# Mutating a nanobody against a Vagococcus BRCT domain-containing protein

The target, a BRCT domain-containing protein from Vagococcus (possibly a single domain of it): MNIKNETVVFTGTLITMSRKQAQALVFSLGGKIQKNISKSTTILVVGNLQGDLFTEKVSSKKIETAIKINDKQESIKMIDEKTFFSLIKDNLYLLHSNL

The starting nanobody: QVQLVESGGGLVQAGGSLRLSCAASGRLSSIKSMGWFRQAPGKEREFVAAINWSDGSTYYADSVKGRFTISRDNAKNTVYLQMNSLKPEDTAVYYCAATNIEIGSPPNPGYYQYWGQGTQVTVSS

Computed backbone of the complex, before any changes:
């Protein structure tokens, strides 16, 4: 998966870095950033969600919207933070390999 | 919509074994992972085990490593939890759960969109 073809949205709190740092990684690899899910979104990165310590119900409108869009066009890949880092790692490898 | 139905719970003596099953039905094409959580009275629901649909990779809570094994049968859209060397501390309601999120690490309950009704596991001393 090449990040330059991807449009990325974040939801929840990342453990390892700030939202701005994660967005800068995507931008540096040629990807696009959006604040909100749209039909052009291709990746939703899900960090820690509010309220999960004492309840099984955790609200994220971005996840709900992505599921609704995927019911019609199956266009948005939803991934956790570690999977996002694996994607970044693979893209840095691609850049290195093309030198 | 995804429906999850657990079975296989019951009463067992400490040191014994049980096998839980979770059958999935409905819109299954969007599911990326299935797993098991448990909740004892007055405690938070905690992660037990999960399996990724794409590559079969598995994750376990430290408290169950070496004793519990998660597996799947793609033909039946069913996930199993083999529970060996059961302890009274394993007594809980066990919930099957499914998510549309591709996981790379042990998840918390907030990553799961679909939940079963739960099955009681009671381990007597």
């Amino acid at each position: 998966m090449n990040i330059k073809n991807e449009t990325v949205v974040f939801t929840g709190t990342l453990i390892t870095m700030s939202r701005k740092q994660a967005q800068a990684l995507v931008f540096s690899l040629g990807g696009k950033i959006q604040k909100n899910i749209s039909k052009s979104t291709t990746i939703l990165v899900v960090g820690n969600l509010q309220g999960d310590l004492f309840t099984e119900k955790v609200s994220s409108k971005k996840i709900e919207t992505a599921i609704k869009i995927n019911d019609k066009q199956e266009s948005i890949k939803m991934i956790d933070e570690k999977t996002f880092f694996s994607l970044i790692k693979d893209n840095l490898y691609l850049l290195h390999s093309n030198l | 919509q995804v429906q999850l139905v657990e079975s296989g719970g019951g009463l067992v003596q400490a040191g014994g074994s049980l096998r839980l099953s979770c059958a999935a039905s409905g819109r299954l094409s969007s599911i990326k992972s299935m797993g098991w959580f448990r909740q004892a009275p007055g405690k938070e629901r905690e992660f037990v085990a999960a399996i990724n649909w794409s590559d079969g990779s598995t994750y376990y809570a430290d408290s169950v490593k070496g004793r519990f094994t998660i597996s799947r049968d793609n033909a039946k859209n069913t996930v199993y939890l083999q529970m060996n060397s059961l302890k009274p501390e394993d007594t809980a309601v066990y919930y099957c759960a499914a998510t549309n999120i591709e996981i790379g690490s042990p998840p918390n309950p907030g990553y799961y969109q679909y939940w079963g009704q739960g099955t009681q596991v009671t381990v007597s001393s």

The target site combined hydrophobic strand residues V46, M78 and I79 with acidic D80, a loop spanning G47 to Q50, and a helix bearing I63, I67 and D71. The nanobody engaged it mainly through CDR3, its third binding loop, while R27 in CDR1 reached target D71.

Numbering is sequential along each chain, with no antibody scheme. Residues cited between 46 and 86 are the target's, and all others are the binder's. All structures and binding effects here were computed rather than measured. Each candidate was built on, and compared with, the template: the best design so far.

## E102Y and G104L

E102Y with G104L was predicted to impair binding. Tyrosine kept the backbone hydrogen bonds to target M78 and D80 but gave up the salt bridge to K77. Leucine settled against target K82 and T83, while binder S105 lost K82. The added packing apparently did not repay these losses.

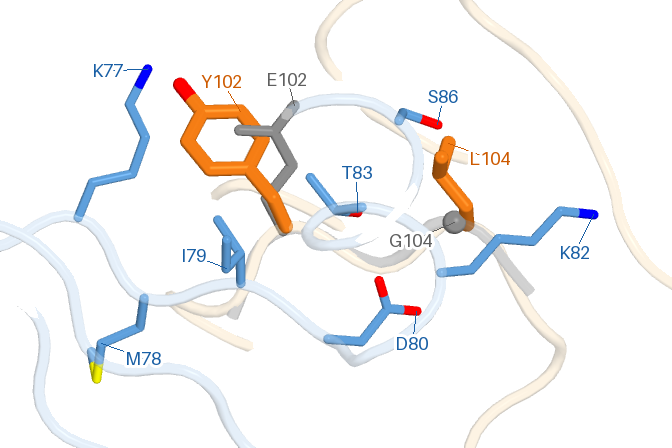
E102Y and G104L near target K77, D80 and K82, with old side chains gray, new ones orange and target residues blue. Here and below, any dashes link polar atoms that lie close in one sampled model; only those that persist from model to model count as bonds in the text.

## E102G and G110E

E102G with G110E gave a poorer predicted binder. Glycine likewise preserved the backbone pairing and removed the salt bridge. E110 reached target L49 and Q50 but put its negative charge near E56, a plausible source of repulsion.

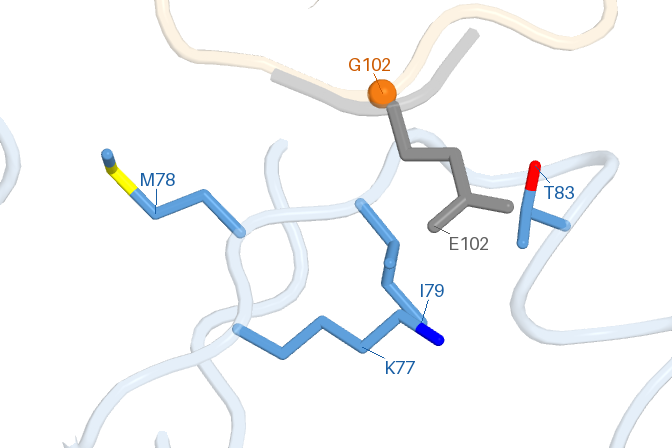
E102G beside target K77, M78 and I79.

## I101V and Y114W

With I101V and Y114W, predicted affinity decreased sharply. I101 had rested on target V46, M78 and I79, whereas Y114 only grazed I67. The candidate could not be placed reliably, so weakened hydrophobic packing was only a possible cause.

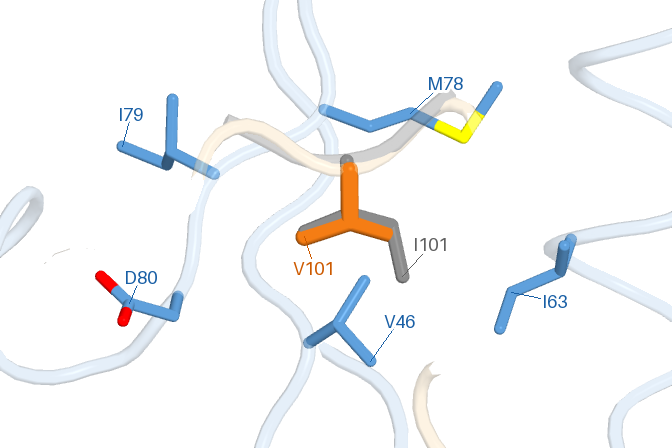
I101V among target V46, M78 and I79.

## R27Y, G104S and N108R

R27Y, G104S and N108R together were expected to hurt binding. S104 added hydrogen bonds to target D80 and T83, and R108 bonded to N48. However, Y27 lost the salt bridge to target D71, and binder S105 released D80 and K82, which may have outweighed the gains.

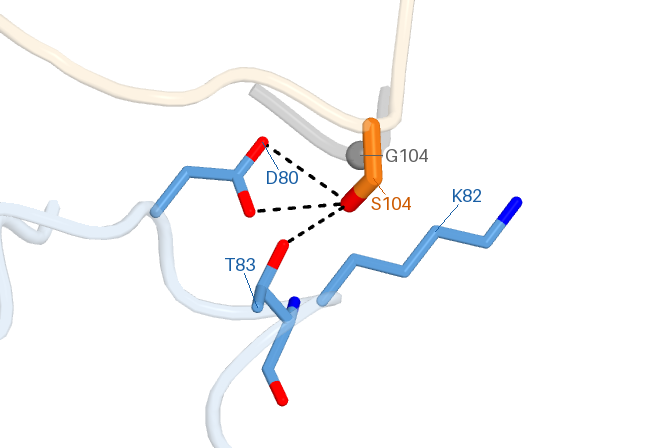
G104S with target D80, K82 and T83.

## G104S, G110Q and Q113L

G104S, G110Q and Q113L were predicted to improve binding, and this candidate became the template. The serine hydroxyl bonded to target T83. Where glycine had scarcely reached the target loop, Q110 lay against N48 and hydrogen-bonded to the L49 backbone, without the earlier glutamate's charge. L113 kept hydrophobic contact with target I63 but lost I67. No single mutation could be credited.

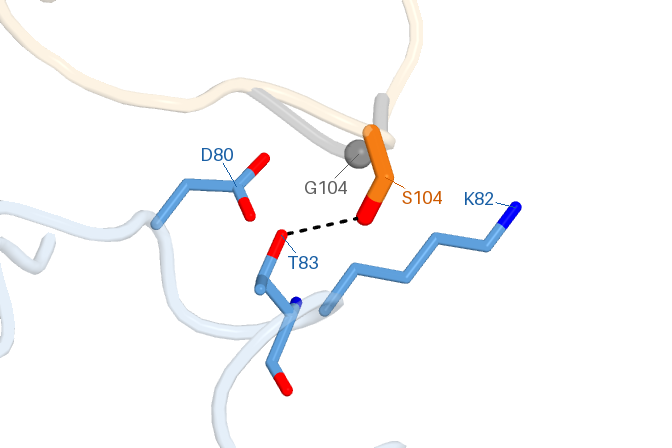
G104S beside target D80, K82 and T83.

## I103L and P107S

I103L with P107S made a better predicted binder, and both were carried forward. L103 leaned on target D80 as isoleucine had, and neither residue at 107 made lasting contact. Binder S104 and S105 actually lost hydrogen bonds, so the contacts did not explain the gain.

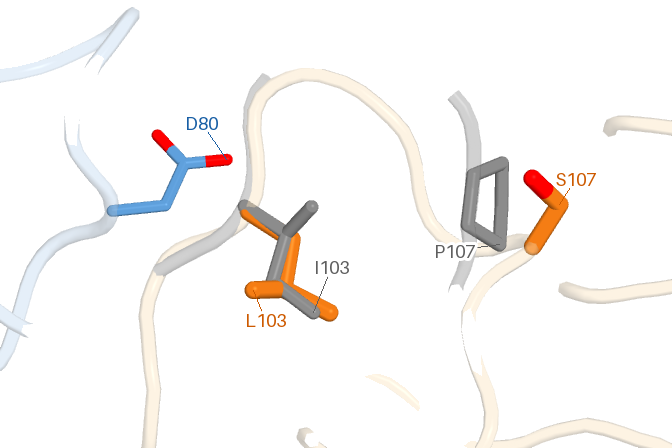
I103L and P107S with target D80.

## Q110Y and Y111I

Q110Y with Y111I was predicted to impair binding greatly. Y111 had covered target V46, G47 and L49 and hydrogen-bonded to the G47 backbone; isoleucine touched only D80. Although Y110 spread over target N48, Q50 and L53, a ring there apparently could not replace the one next door.

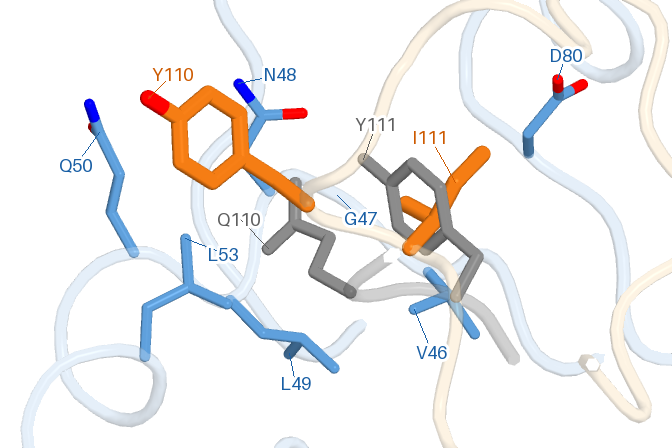
Q110Y and Y111I along target V46 to Q50, with L53 and D80.

## R27S and I101K

R27S with I101K yielded a much poorer predicted binder, with no dependable binding geometry. Serine removed the charge that had paired with target D71, and lysine introduced one where I101 had met V46, M78 and I79. Burying a charge in such surroundings is usually costly.

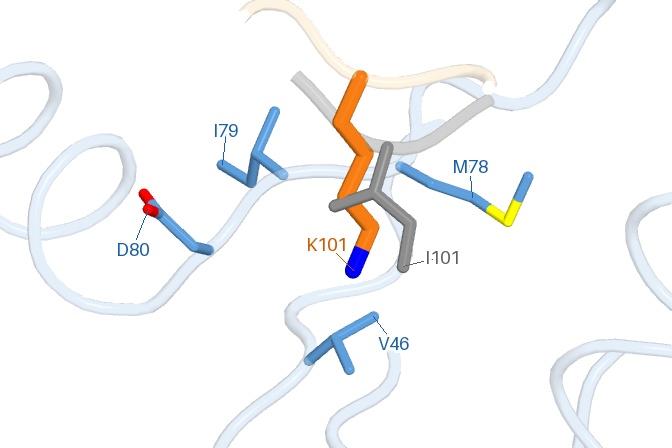
I101K laid onto the earlier design's pose, near target V46, M78 and I79.

## S104G and Y114I

S104G with Y114I left predicted affinity about the same, and the template stayed. Glycine lost serine's side-chain bond to target D80 but bonded to D80 and T83 through its backbone. I114 lost a marginal contact with target I67. Neither original side chain seemed essential.

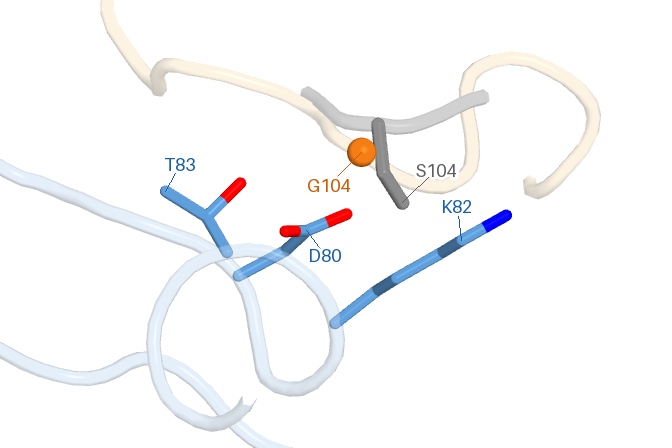
S104G next to target D80, K82 and T83.

## S30L and I101V

S30L with I101V was expected to hurt binding badly. L30 gained contact with target N70 and E74, and V101 still touched V46, M78 and I79 while adding D80, though binder Y111 lost L49. These contacts did not explain so large a drop; perhaps the shorter valine filled the patch less snugly.

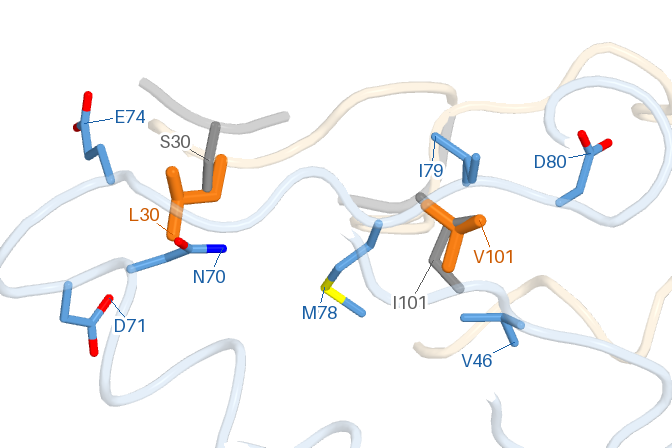
I101V and S30L with target V46, N70, E74, M78 and I79.

## I101V, L103F and Y114F

Predicted affinity decreased steeply with I101V, L103F and Y114F, and no trustworthy complex emerged. The mutations shortened the side chain on the target's hydrophobic strands, enlarged the one beside D80 and removed a peripheral hydroxyl. Valine at 101 was again a suspect, though never tested alone.

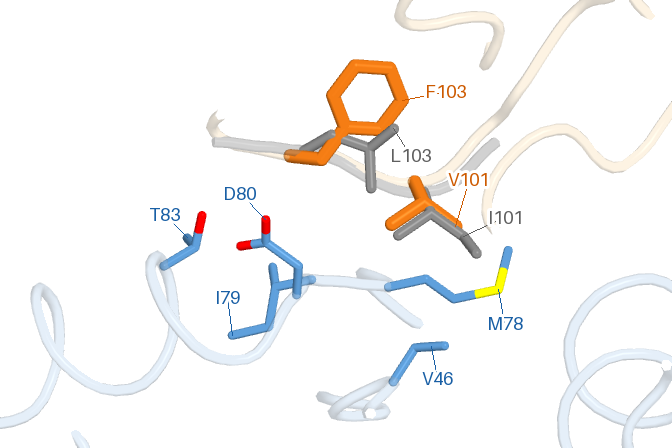
I101V and L103F near target V46, M78, I79 and D80.

## S105G and L113G

S105G with L113G was predicted to impair binding severely. S105 had only brushed target D80, while L113 had lain against I63; neither glycine held a contact. Lost hydrophobic packing and a more flexible loop were both plausible causes.

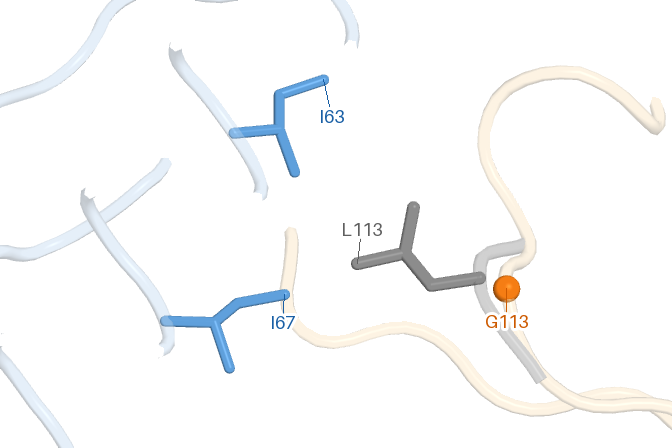
L113G opposite target I63 and I67.

## I101G, Y111R and Y114I

I101G, Y111R and Y114I produced a far poorer predicted binder whose placement was uncertain. Glycine removed the side chain that had covered target M78 and I79, and arginine replaced the ring on V46, G47 and L49, probably undermining adjoining parts of the interface.

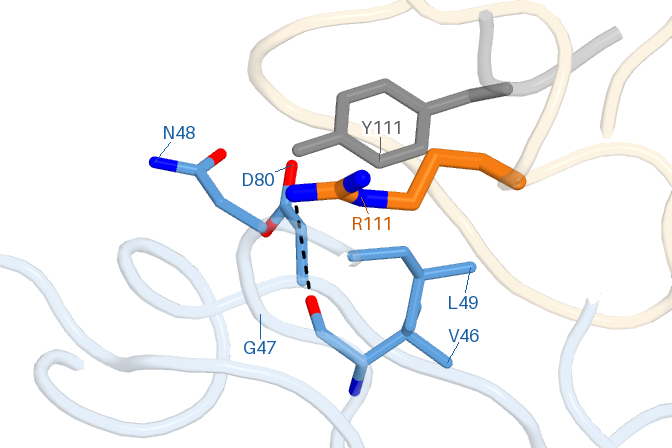
Y111R by target V46, G47 and L49.

## R27S and Y114E

R27S with Y114E was expected to hurt binding. R27 had formed a salt bridge with target D71 and hydrogen bonds to the N70 and D71 backbone, whereas short, neutral serine hardly reached D71. E114 made no stable contact, but tyrosine had made little, so losing arginine seemed the likelier cause.

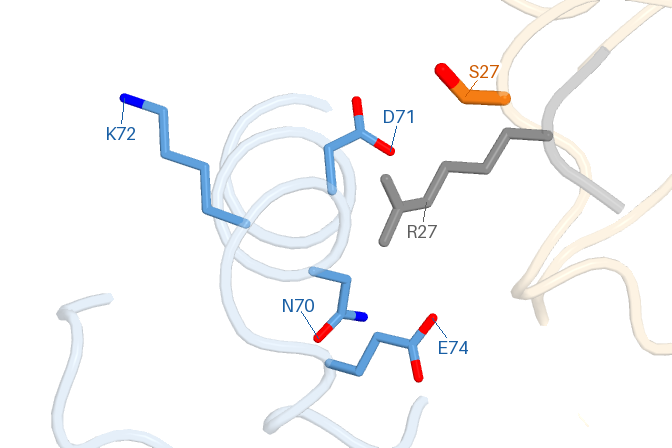
R27S facing target N70, D71 and E74.

## N100L and Y111D

With N100L and Y111D, predicted affinity decreased. Leucine kept asparagine's contact with target M78 and added I67. Small, charged D111 lost all of tyrosine's contacts, and binder Q110 lost its bond to the L49 backbone, suggesting a loosened hold on the target loop.

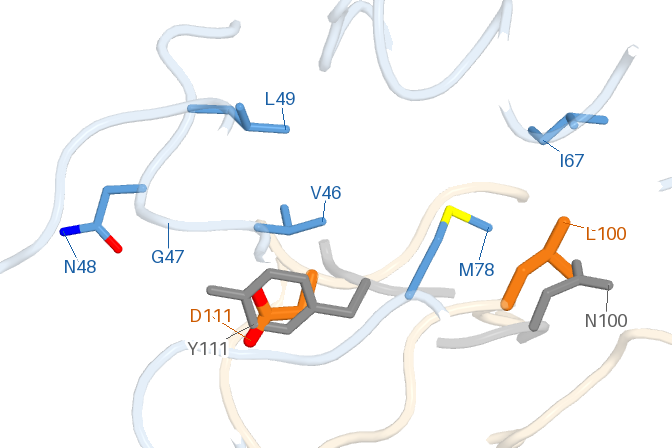
Y111D and N100L with target V46, G47, L49, I67 and M78.

## S33Y and N100L

S33Y with N100L was predicted to improve binding, and the pair entered the template. L100 again bridged target I67 and M78, this time with binder Y111 intact. Position 33 had no persistent contact before or after, so leucine's hydrophobic fit was the likelier explanation, although Y33 could have acted indirectly.

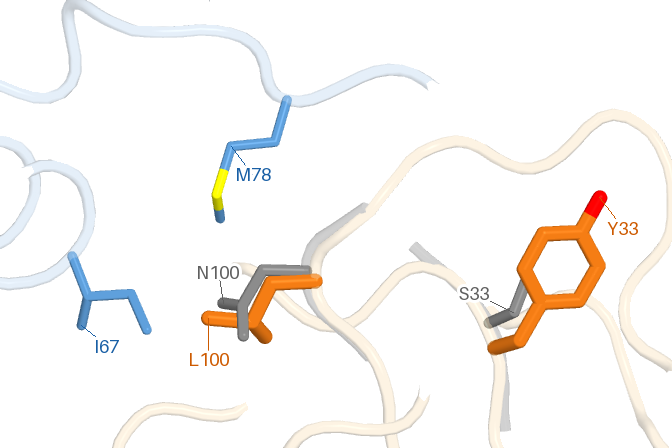
N100L and S33Y with target I67 and M78.

## R27K, I101D and S104R

R27K, I101D and S104R were expected to hurt binding greatly, and the complex could not be modelled with confidence. Lysine kept the charge but not the branched tip with which R27 had engaged target N70, D71 and E74. Aspartate was chemically ill-suited to the hydrophobic strands, and R104 added bulk and positive charge near target K82.

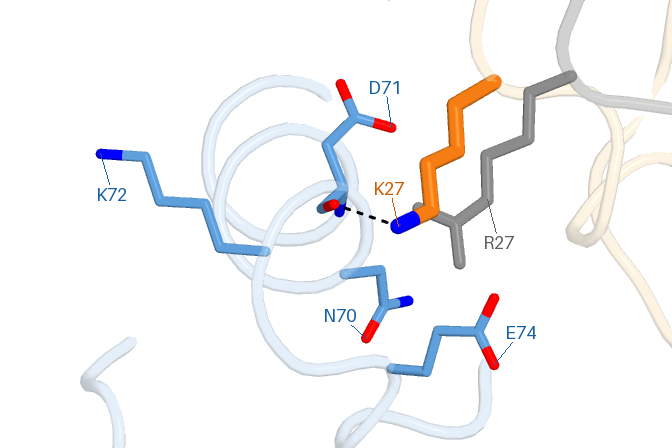
R27K near target N70, D71 and E74.

## L103E and S104I

L103E with S104I gave a much poorer predicted binder, again without a reliable placement. Both original residues had contacted target D80. Glutamate may have repelled that acid, while isoleucine lacked the hydroxyl that had bonded to it.

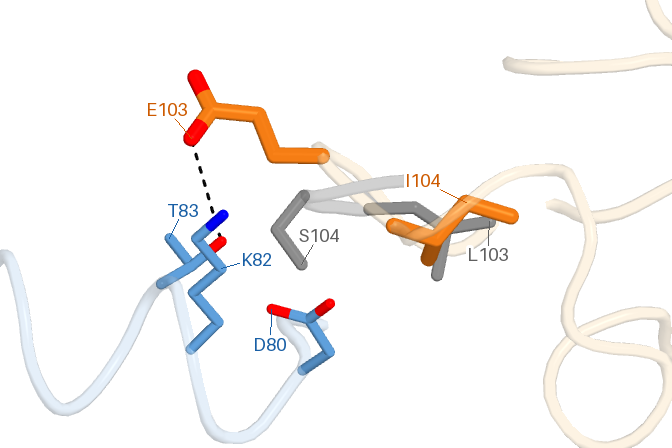
L103E and S104I around target D80, K82 and T83.

## The final design and the target's preferences

The best design came from the S33Y and N100L candidate and also carried I103L, G104S, P107S, G110Q and Q113L. It was a far better predicted binder than the start, with a confidently modelled interface.

Its sequence: QVQLVESGGGLVQAGGSLRLSCAASGRLSSIKYMGWFRQAPGKEREFVAAINWSDGSTYYADSVKGRFTISRDNAKNTVYLQMNSLKPEDTAVYYCAATLIELSSPSNPQYYLYWGQGTQVTVSS

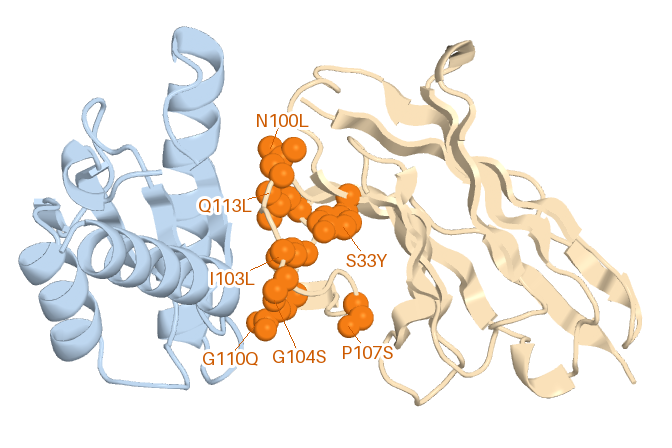
The final complex, with the target pale blue, the binder pale orange and side chains that differ from the start as orange spheres.

The predictions favored a hydrophobic core in CDR3: isoleucine at 101 on target V46, M78 and I79, tyrosine at 111 on V46, G47 and L49, and leucines at 100 and 113 against the helix. Around it, they favored arginine at 27 for target D71 and E74, neutral glutamine at 110 for the loop, and leucine at 103 with serine or glycine at 104 beside D80. Glutamate remained preferred at 102, pairing through its backbone with target M78 and D80, although its K77 salt bridge was absent from the final model.

The predictions disfavored candidates that shrank or charged I101, replaced Y111 or R27, stripped 113 to glycine, put bulk at 104, or placed acids near target D80 or E56. Because the mutations always came in groups, each of these preferences remained an inference.